# Mutating a minibinder against a DUF2513 domain-containing protein

The target was a DUF2513 domain-containing protein from Acidobacteriota.

Target sequence: MDVYHKILARIYKDSAGQETVRVDFGEILKQEGFFPSIEQIASHMIKEGWITDSDRVHHVQITHWGIAEAKKAAKGVPDSSKAIEKDCNALVSRAKEITVMSEEFAGAPSKKKLNEIEKSISEIGKVIGRLSDNVN

Starting binder sequence: SEDEEEEFEEEEEEESREEAIKKVKKMFKKFKQQLKKLMKEFNDGDEIDKEDMRELRVVLDKFIRLIRKLRIAIIGDNN

This is the structural model for those sequences.
């Protein structure tokens, strides 16, 4: 996925697919590391018809053409939202698992069970960290 | 108008991703603190306190609920 489609996907996501929502294009570019190219990227995307200028500096609105293009590109790209969904599901599963492990530990404590719980805590922390990085 | 829907609290559909992850991080910290308390009881040779286990269960139930809200905030509510 090229830079323009990456940024368009972010605009689509932040607008929730609504043409009337003002999206902070400048902030998106800062987060993605392309802010110094904001005029060039905006000009290209406006020329393609995917976005229009908003009434605020560095804000844009997605067009119906931009919505269609974002959806088309999403079908053809390995989906980071699948990785995020996997991590969210893993968090739920691991939290349920550690509840059971904690109850079993309280009922029949052992060093082995304690070590298993500590390992599970570490894995949960790693998943939370990955999800936090994706939220920005 | 008042109708039967007011007896069911709707879950808030929209929560920013930043708010959702912040709540998950806070609850994870509480979970770690409560679990550390149980570990200390074991390491000290004490019986595990049933009240401390009850509190851990409450924290974990809320943690799971917050994780599900985070999933909705990031991905939406499609399964």
């Amino acid at each position: 996925m090229d830079v323009y489609h990456k940024i368009l996907a972010r605009i689509y996501k932040d607008s929730a697919g609504q043409e009337t929502v003002r999206v902070d294009f400048g902030e998106i570019l800062k987060q993605e590391g392309f802010f110094p190219s904001i005029e060039q990227i905006a000009s290209h995307m406006i020329k393609e018809g995917w976005i229009t200028d908003s009434d605020r500096v560095h804000h844009v609105q997605i067009t119906h053409w931009g919505i269609a293009e974002a959806k088309k590109a999403a079908k053809g790209v390995p989906d980071s939202s699948k990785a995020i969904e996997k991590d969210c599901n893993a968090l739920v599963s691991r939290a349920k698992e550690i509840t059971v492990m904690s109850e079993e530990f309280a009922g029949a404590p052992s060093k082995k069970k304690l070590n298993e719980i500590e390992k599970s805590i570490s894995e949960i922390g790693k998943v939370i960290g990955r999800l936090s990085d994706n939220v920005n | 108008s008042e109708d039967e829907e007011e007896e069911f609290e709707e879950e808030e559909e929209e929560e920013s991703r930043e708010e959702a992850i912040k709540k998950v991080k806070k609850m994870f910290k509480k979970f770690k603190q409560q679990l550390k308390k149980l570990m200390k009881e074991f390491n000290d040779g004490d019986e595990i306190d049933k009240e401390d286990m009850r509190e851990l269960r409450v924290v974990l139930d809320k943690f799971i609920r917050l994780i599900r809200k985070l999933r909705i905030a990031i991905i939406g509510d499609n399964n």

All structures and binding effects described here were inferred by computation, and none was observed in an experiment.

## 1. R17→E

The binder mutation R17→E left predicted binding about the same, and the starting design remained the incumbent. R17, in helix 2, lay against the target's V135, and glutamate did likewise. Since reversing the charge mattered so little, the contact probably relied on the carbon stem that both side chains share.

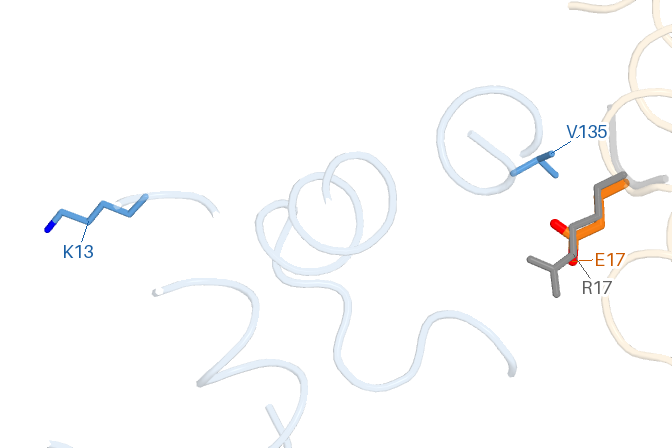
R17→E beside target K13 and V135, with the old side chain in gray, the new one in orange and target residues in blue. Here and below, any dashes link polar atoms that lie close in one sampled model; the text counts only contacts that most of the models share.

## 2. E18→D

With E18→D, the design ranked about level with the incumbent and was not kept. This helix 2 glutamate only grazed V135 and N136 at the target's C-terminus. Aspartate kept both the negative charge and the glancing contact, so the shorter side chain apparently gave up little.

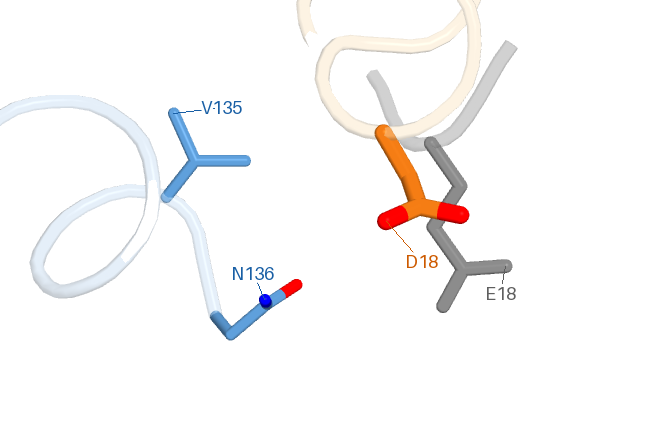
E18→D with target V135 and N136.

## 3. F42→I

F42→I was predicted to diminish binding and was dropped. In helix 2, the phenylalanine had nestled against target F105, P109, S110, K111 and L114, whereas the mutant could not be docked with confidence. Isoleucine is also hydrophobic, but it may have lacked the reach and flat face needed to cover this patch.

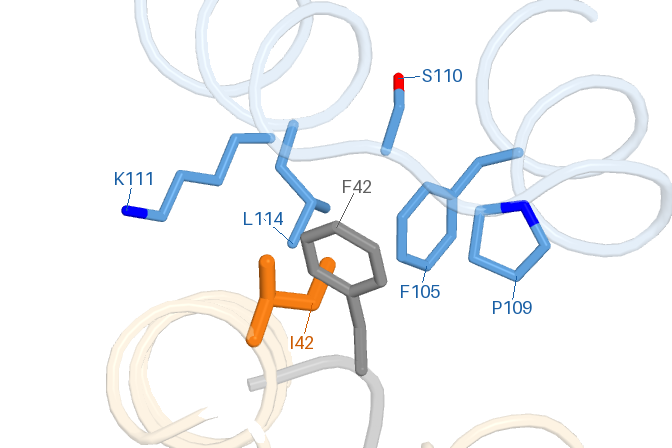
F42→I with target F105, P109, S110, K111 and L114.

## 4. I74→W

The next step, I74→W, brought a predicted loss, so the incumbent stood. I74, late in helix 3, had rested on the target's I84 and V135. No reliable binding arrangement emerged with tryptophan, whose double ring may have been too bulky for a site occupied by a compact aliphatic group.

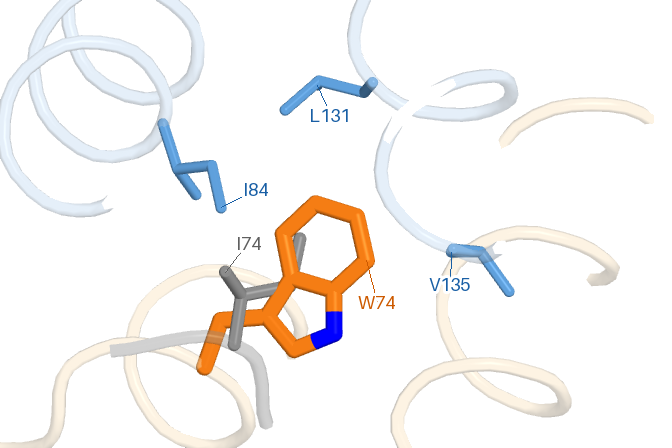
I74→W with target I84, L131 and V135.

## 5. I67→F

I67→F ranked lower and was set aside. The helix 3 isoleucine had sat against L91 and V92 on a target helix, and with phenylalanine the binder's placement became uncertain. A rigid ring could have held the two helices apart, though no dependable model showed such a clash.

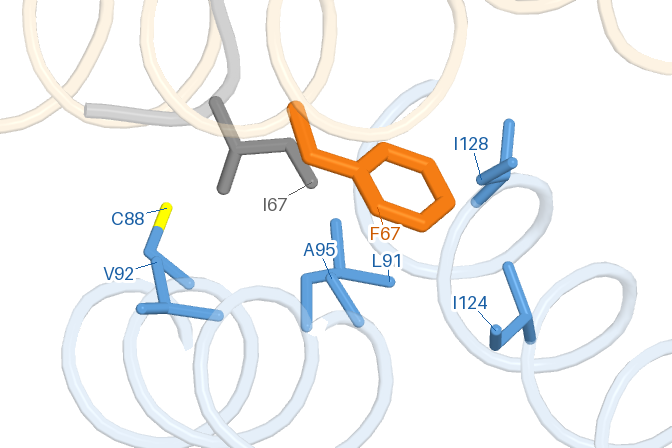
I67→F with target C88, L91, V92, A95, I124 and I128.

## 6. F63→R

A predicted loss followed F63→R, which was discarded. From helix 3, F63 had bridged two target helices, touching A95 on one and I124 and I128 on the other. The arginine variant had no trustworthy bound model. Burying a charge among these nonpolar residues would probably have been costly.

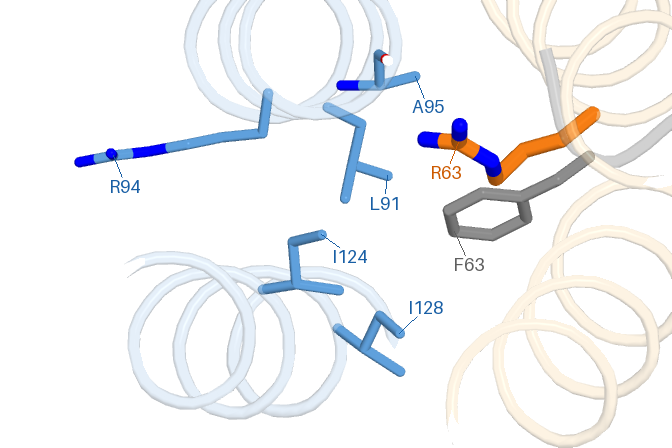
F63→R with target L91, R94, A95, I124 and I128.

## 7. M53→A

M53→A was predicted to boost binding greatly, and this design became the incumbent. The helix 3 methionine had pressed on target S102 and A106, while alanine only brushed A106. Farther along the helix, binder I74 gained a contact with target C88.

Less contact at the mutated site thus accompanied a better result. Removing a long, flexible side chain may have let helix 3 settle more comfortably, and alanine's preference for helices could also have helped.

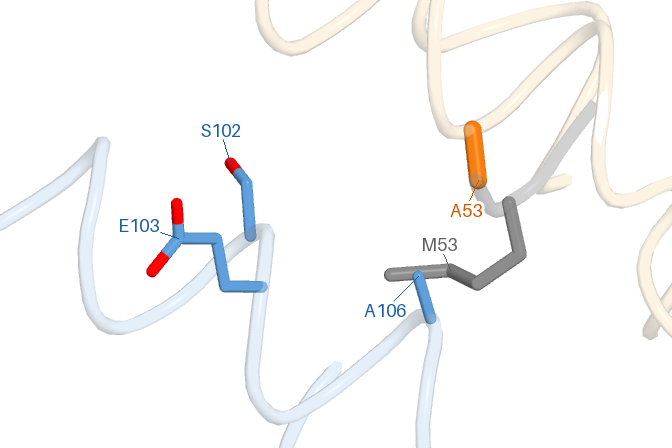
M53→A with target S102, E103 and A106.

## 8. E18→K

On the new incumbent, E18→K produced a large predicted loss and was rejected. Glutamate had scarcely reached target V135, and lysine packed against it more fully, so the contacts did not explain the result. Given that aspartate had been tolerated, the negative charge may have been useful, perhaps in offsetting the nearby lysines of the binder's own helix 2.

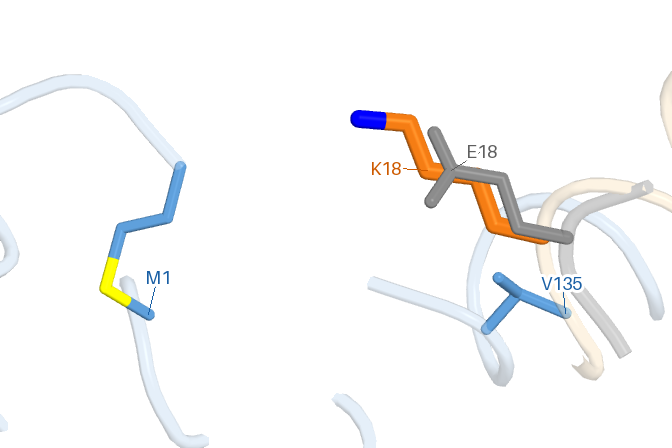
E18→K with target M1 and V135.

## 9. N78→Y

The N78→Y variant ranked lower than the incumbent and went no further. Position 78 lay in the binder's C-terminal tail, where neither asparagine nor tyrosine made lasting contact with the target. The added ring found no partner, and the contacts offered no reason for the decline.

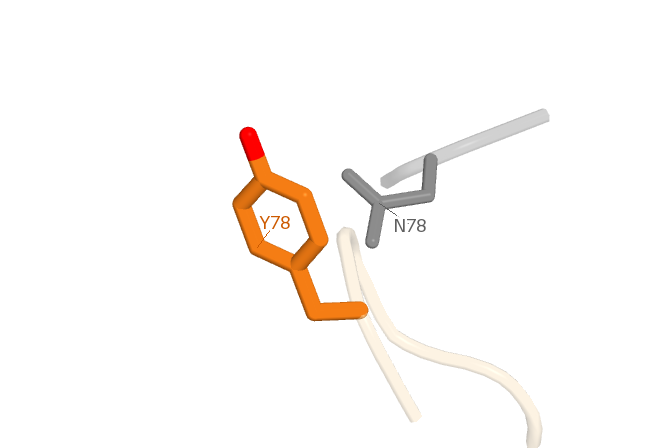
N78→Y, with the old binder laid onto the new pose and no target residue close enough to draw.

## 10. E6→W

E6→W was predicted to diminish binding and was not carried forward. This position in the acidic helix 1 had no consistent contact with the target before or after the mutation. Any effect was presumably indirect, possibly acting through the binder's own fold.

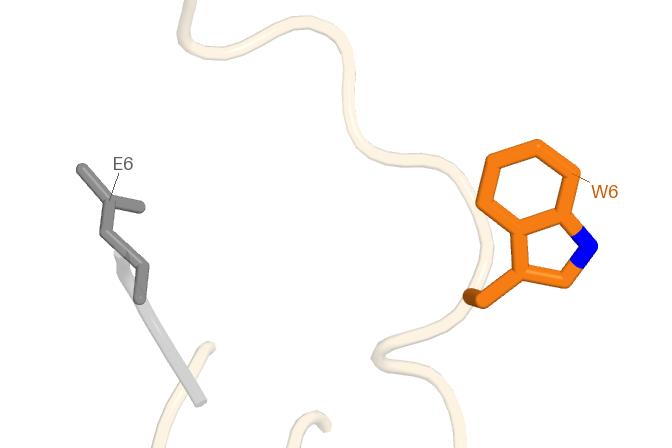
E6→W, with the old binder superposed on the new pose and no target residue near enough to show.

## 11. I21→R

Predicted binding fell sharply with I21→R, leaving the incumbent in place. I21, in helix 2, had fitted against the target's S132 and V135, but the mutant found no convincing position on the target. A long, charged side chain was probably a poor substitute for a compact hydrophobic one here.

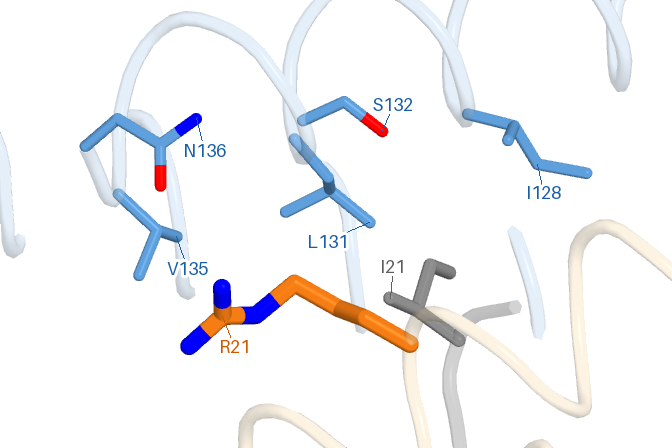
I21→R with target I128, L131, S132, V135 and N136.

## 12. F63→Y

F63→Y ranked far lower and was dropped. In the incumbent, F63 leaned on target A95, and adding just a hydroxyl left the complex without a reliable geometry. Together with the arginine result, this suggested that the site had little tolerance for polar groups or extra length, even with the ring retained.

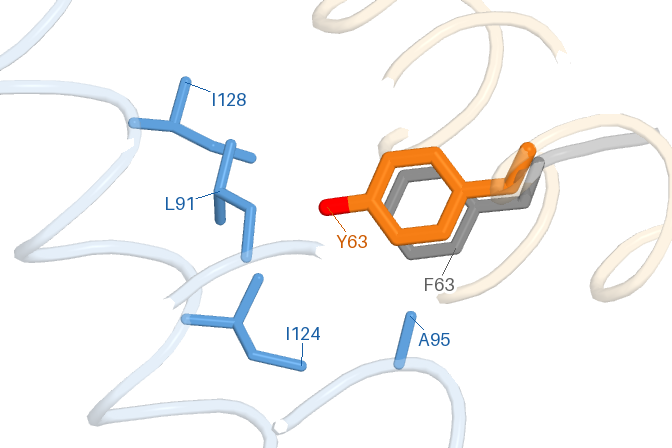
F63→Y with target L91, A95, I124 and I128.

## 13. E6→Q

E6→Q gave a large predicted loss and was not adopted. Neither side chain engaged the target steadily. Elsewhere, binder L60 picked up target I98 and binder I74 lost target C88, shifts that did not clearly account for so steep a drop. Both replacements at position 6 had removed a negative charge near the start of a helix, where such a charge is often stabilizing, which offered one tentative explanation.

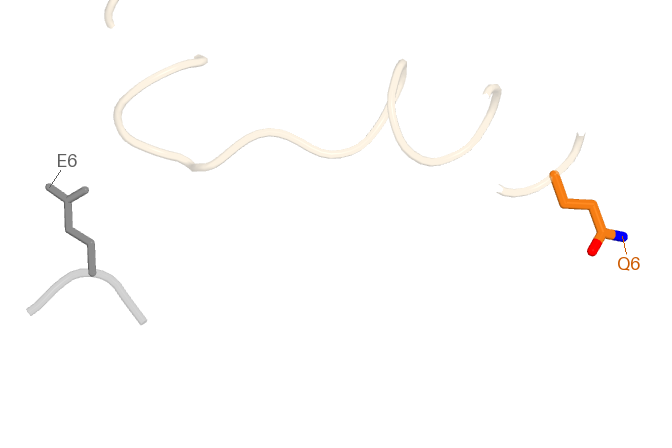
E6→Q, with the old binder overlaid on the new pose and no target residue within drawing range.

## 14. I67→A

A large predicted gain came with I67→A, which joined M53→A in the new incumbent. Alanine still touched target L91 and V92, as isoleucine had. Binder R68 and R71 now also packed against V92, while binder I74 lost its contact with target I84.

The small side chain probably allowed helix 3 to draw closer to the target around V92. That reading also fitted the predicted loss with the larger phenylalanine in step 5.

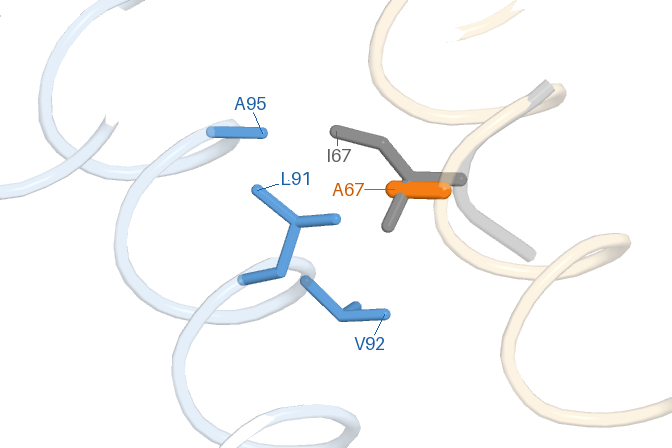
I67→A with target L91, V92 and A95.

## 15. I74→Q

I74→Q was predicted to diminish binding severely, and the incumbent was retained. Isoleucine had touched target C88, and glutamine reached both C88 and I84. Binder L35 gained contacts with target I117 and I121, and binder M39 with target E118, but binder R71 slipped off target V92.

The added contacts evidently did not compensate. An amide may have been ill suited to this nonpolar patch, and the earlier tryptophan result suggested that size mattered as well.

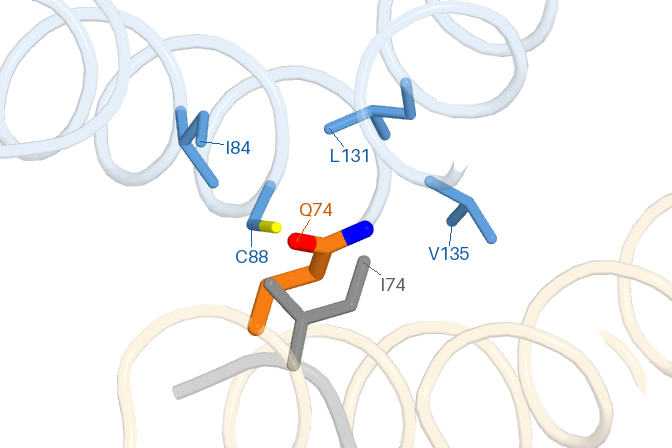
I74→Q with target I84, C88, L131 and V135.

## 16. M39→K

M39→K made no appreciable difference to the ranking and was not kept. The helix 2 methionine had rested on target L114. Lysine preserved that contact and formed a salt bridge with target E118, while binder L35 gained a contact with target I117. The ion pair may have done little more than repay the cost of pulling its charges partly out of water.

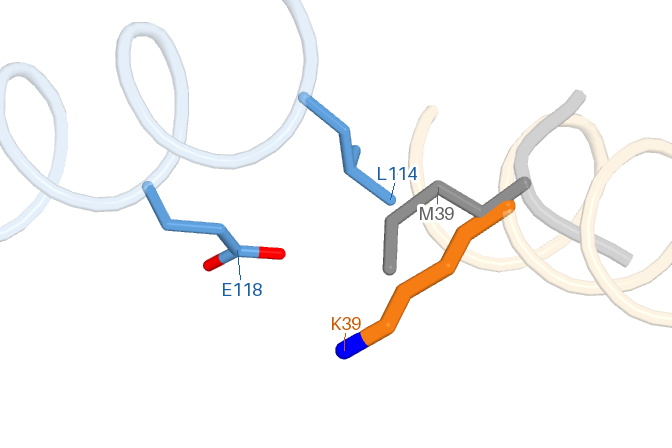
M39→K with target L114 and E118.

## The final design and what the predictions favored

The best design carried M53→A and I67→A. It ranked far higher than the start, and its interface was predicted with confidence.

Final binder sequence: SEDEEEEFEEEEEEESREEAIKKVKKMFKKFKQQLKKLMKEFNDGDEIDKEDARELRVVLDKFIRLARKLRIAIIGDNN

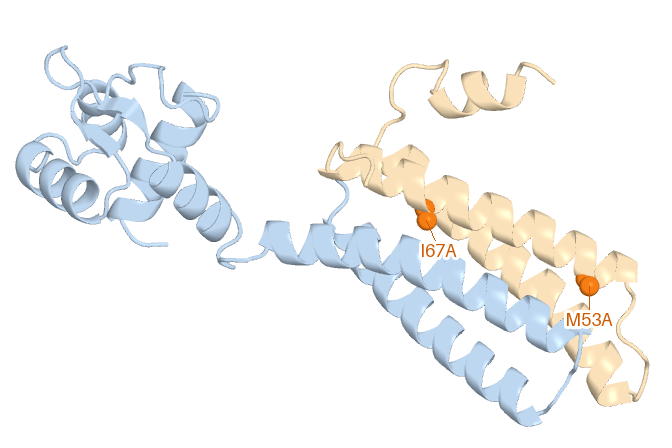
The whole final complex, with the target in pale blue, the binder in pale orange and the side chains that differ from the start as orange spheres.

The predictions favored a largely hydrophobic face built from binder helices 2 and 3. They preferred phenylalanine at position 42, against target F105 and the P109 loop, and at 63, against target A95, I124 and I128. Isoleucine was preferred at 21, beside target S132 and V135, and at 74, beside target C88.

Other contacts were modelled but never tested by mutation. Binder V24, F28 and F31 covered a nonpolar stretch that included target I98, I121, I124 and I128. Binder K25 and R71 hydrogen-bonded to target S132 and N89, respectively, and binder R57 formed a salt bridge with target E103.

Where helix 3 passed target A106 and V92, the predictions favored small side chains, with alanine at binder positions 53 and 67. They were indifferent to a charge reversal at 17 and an added salt bridge at 39, but favored keeping acidic residues at 6 and 18. They argued against bulky rings at 67 and 74, polar or charged groups at 21, 63 and 74, isoleucine in place of the ring at 42, and tyrosine in the tail at 78.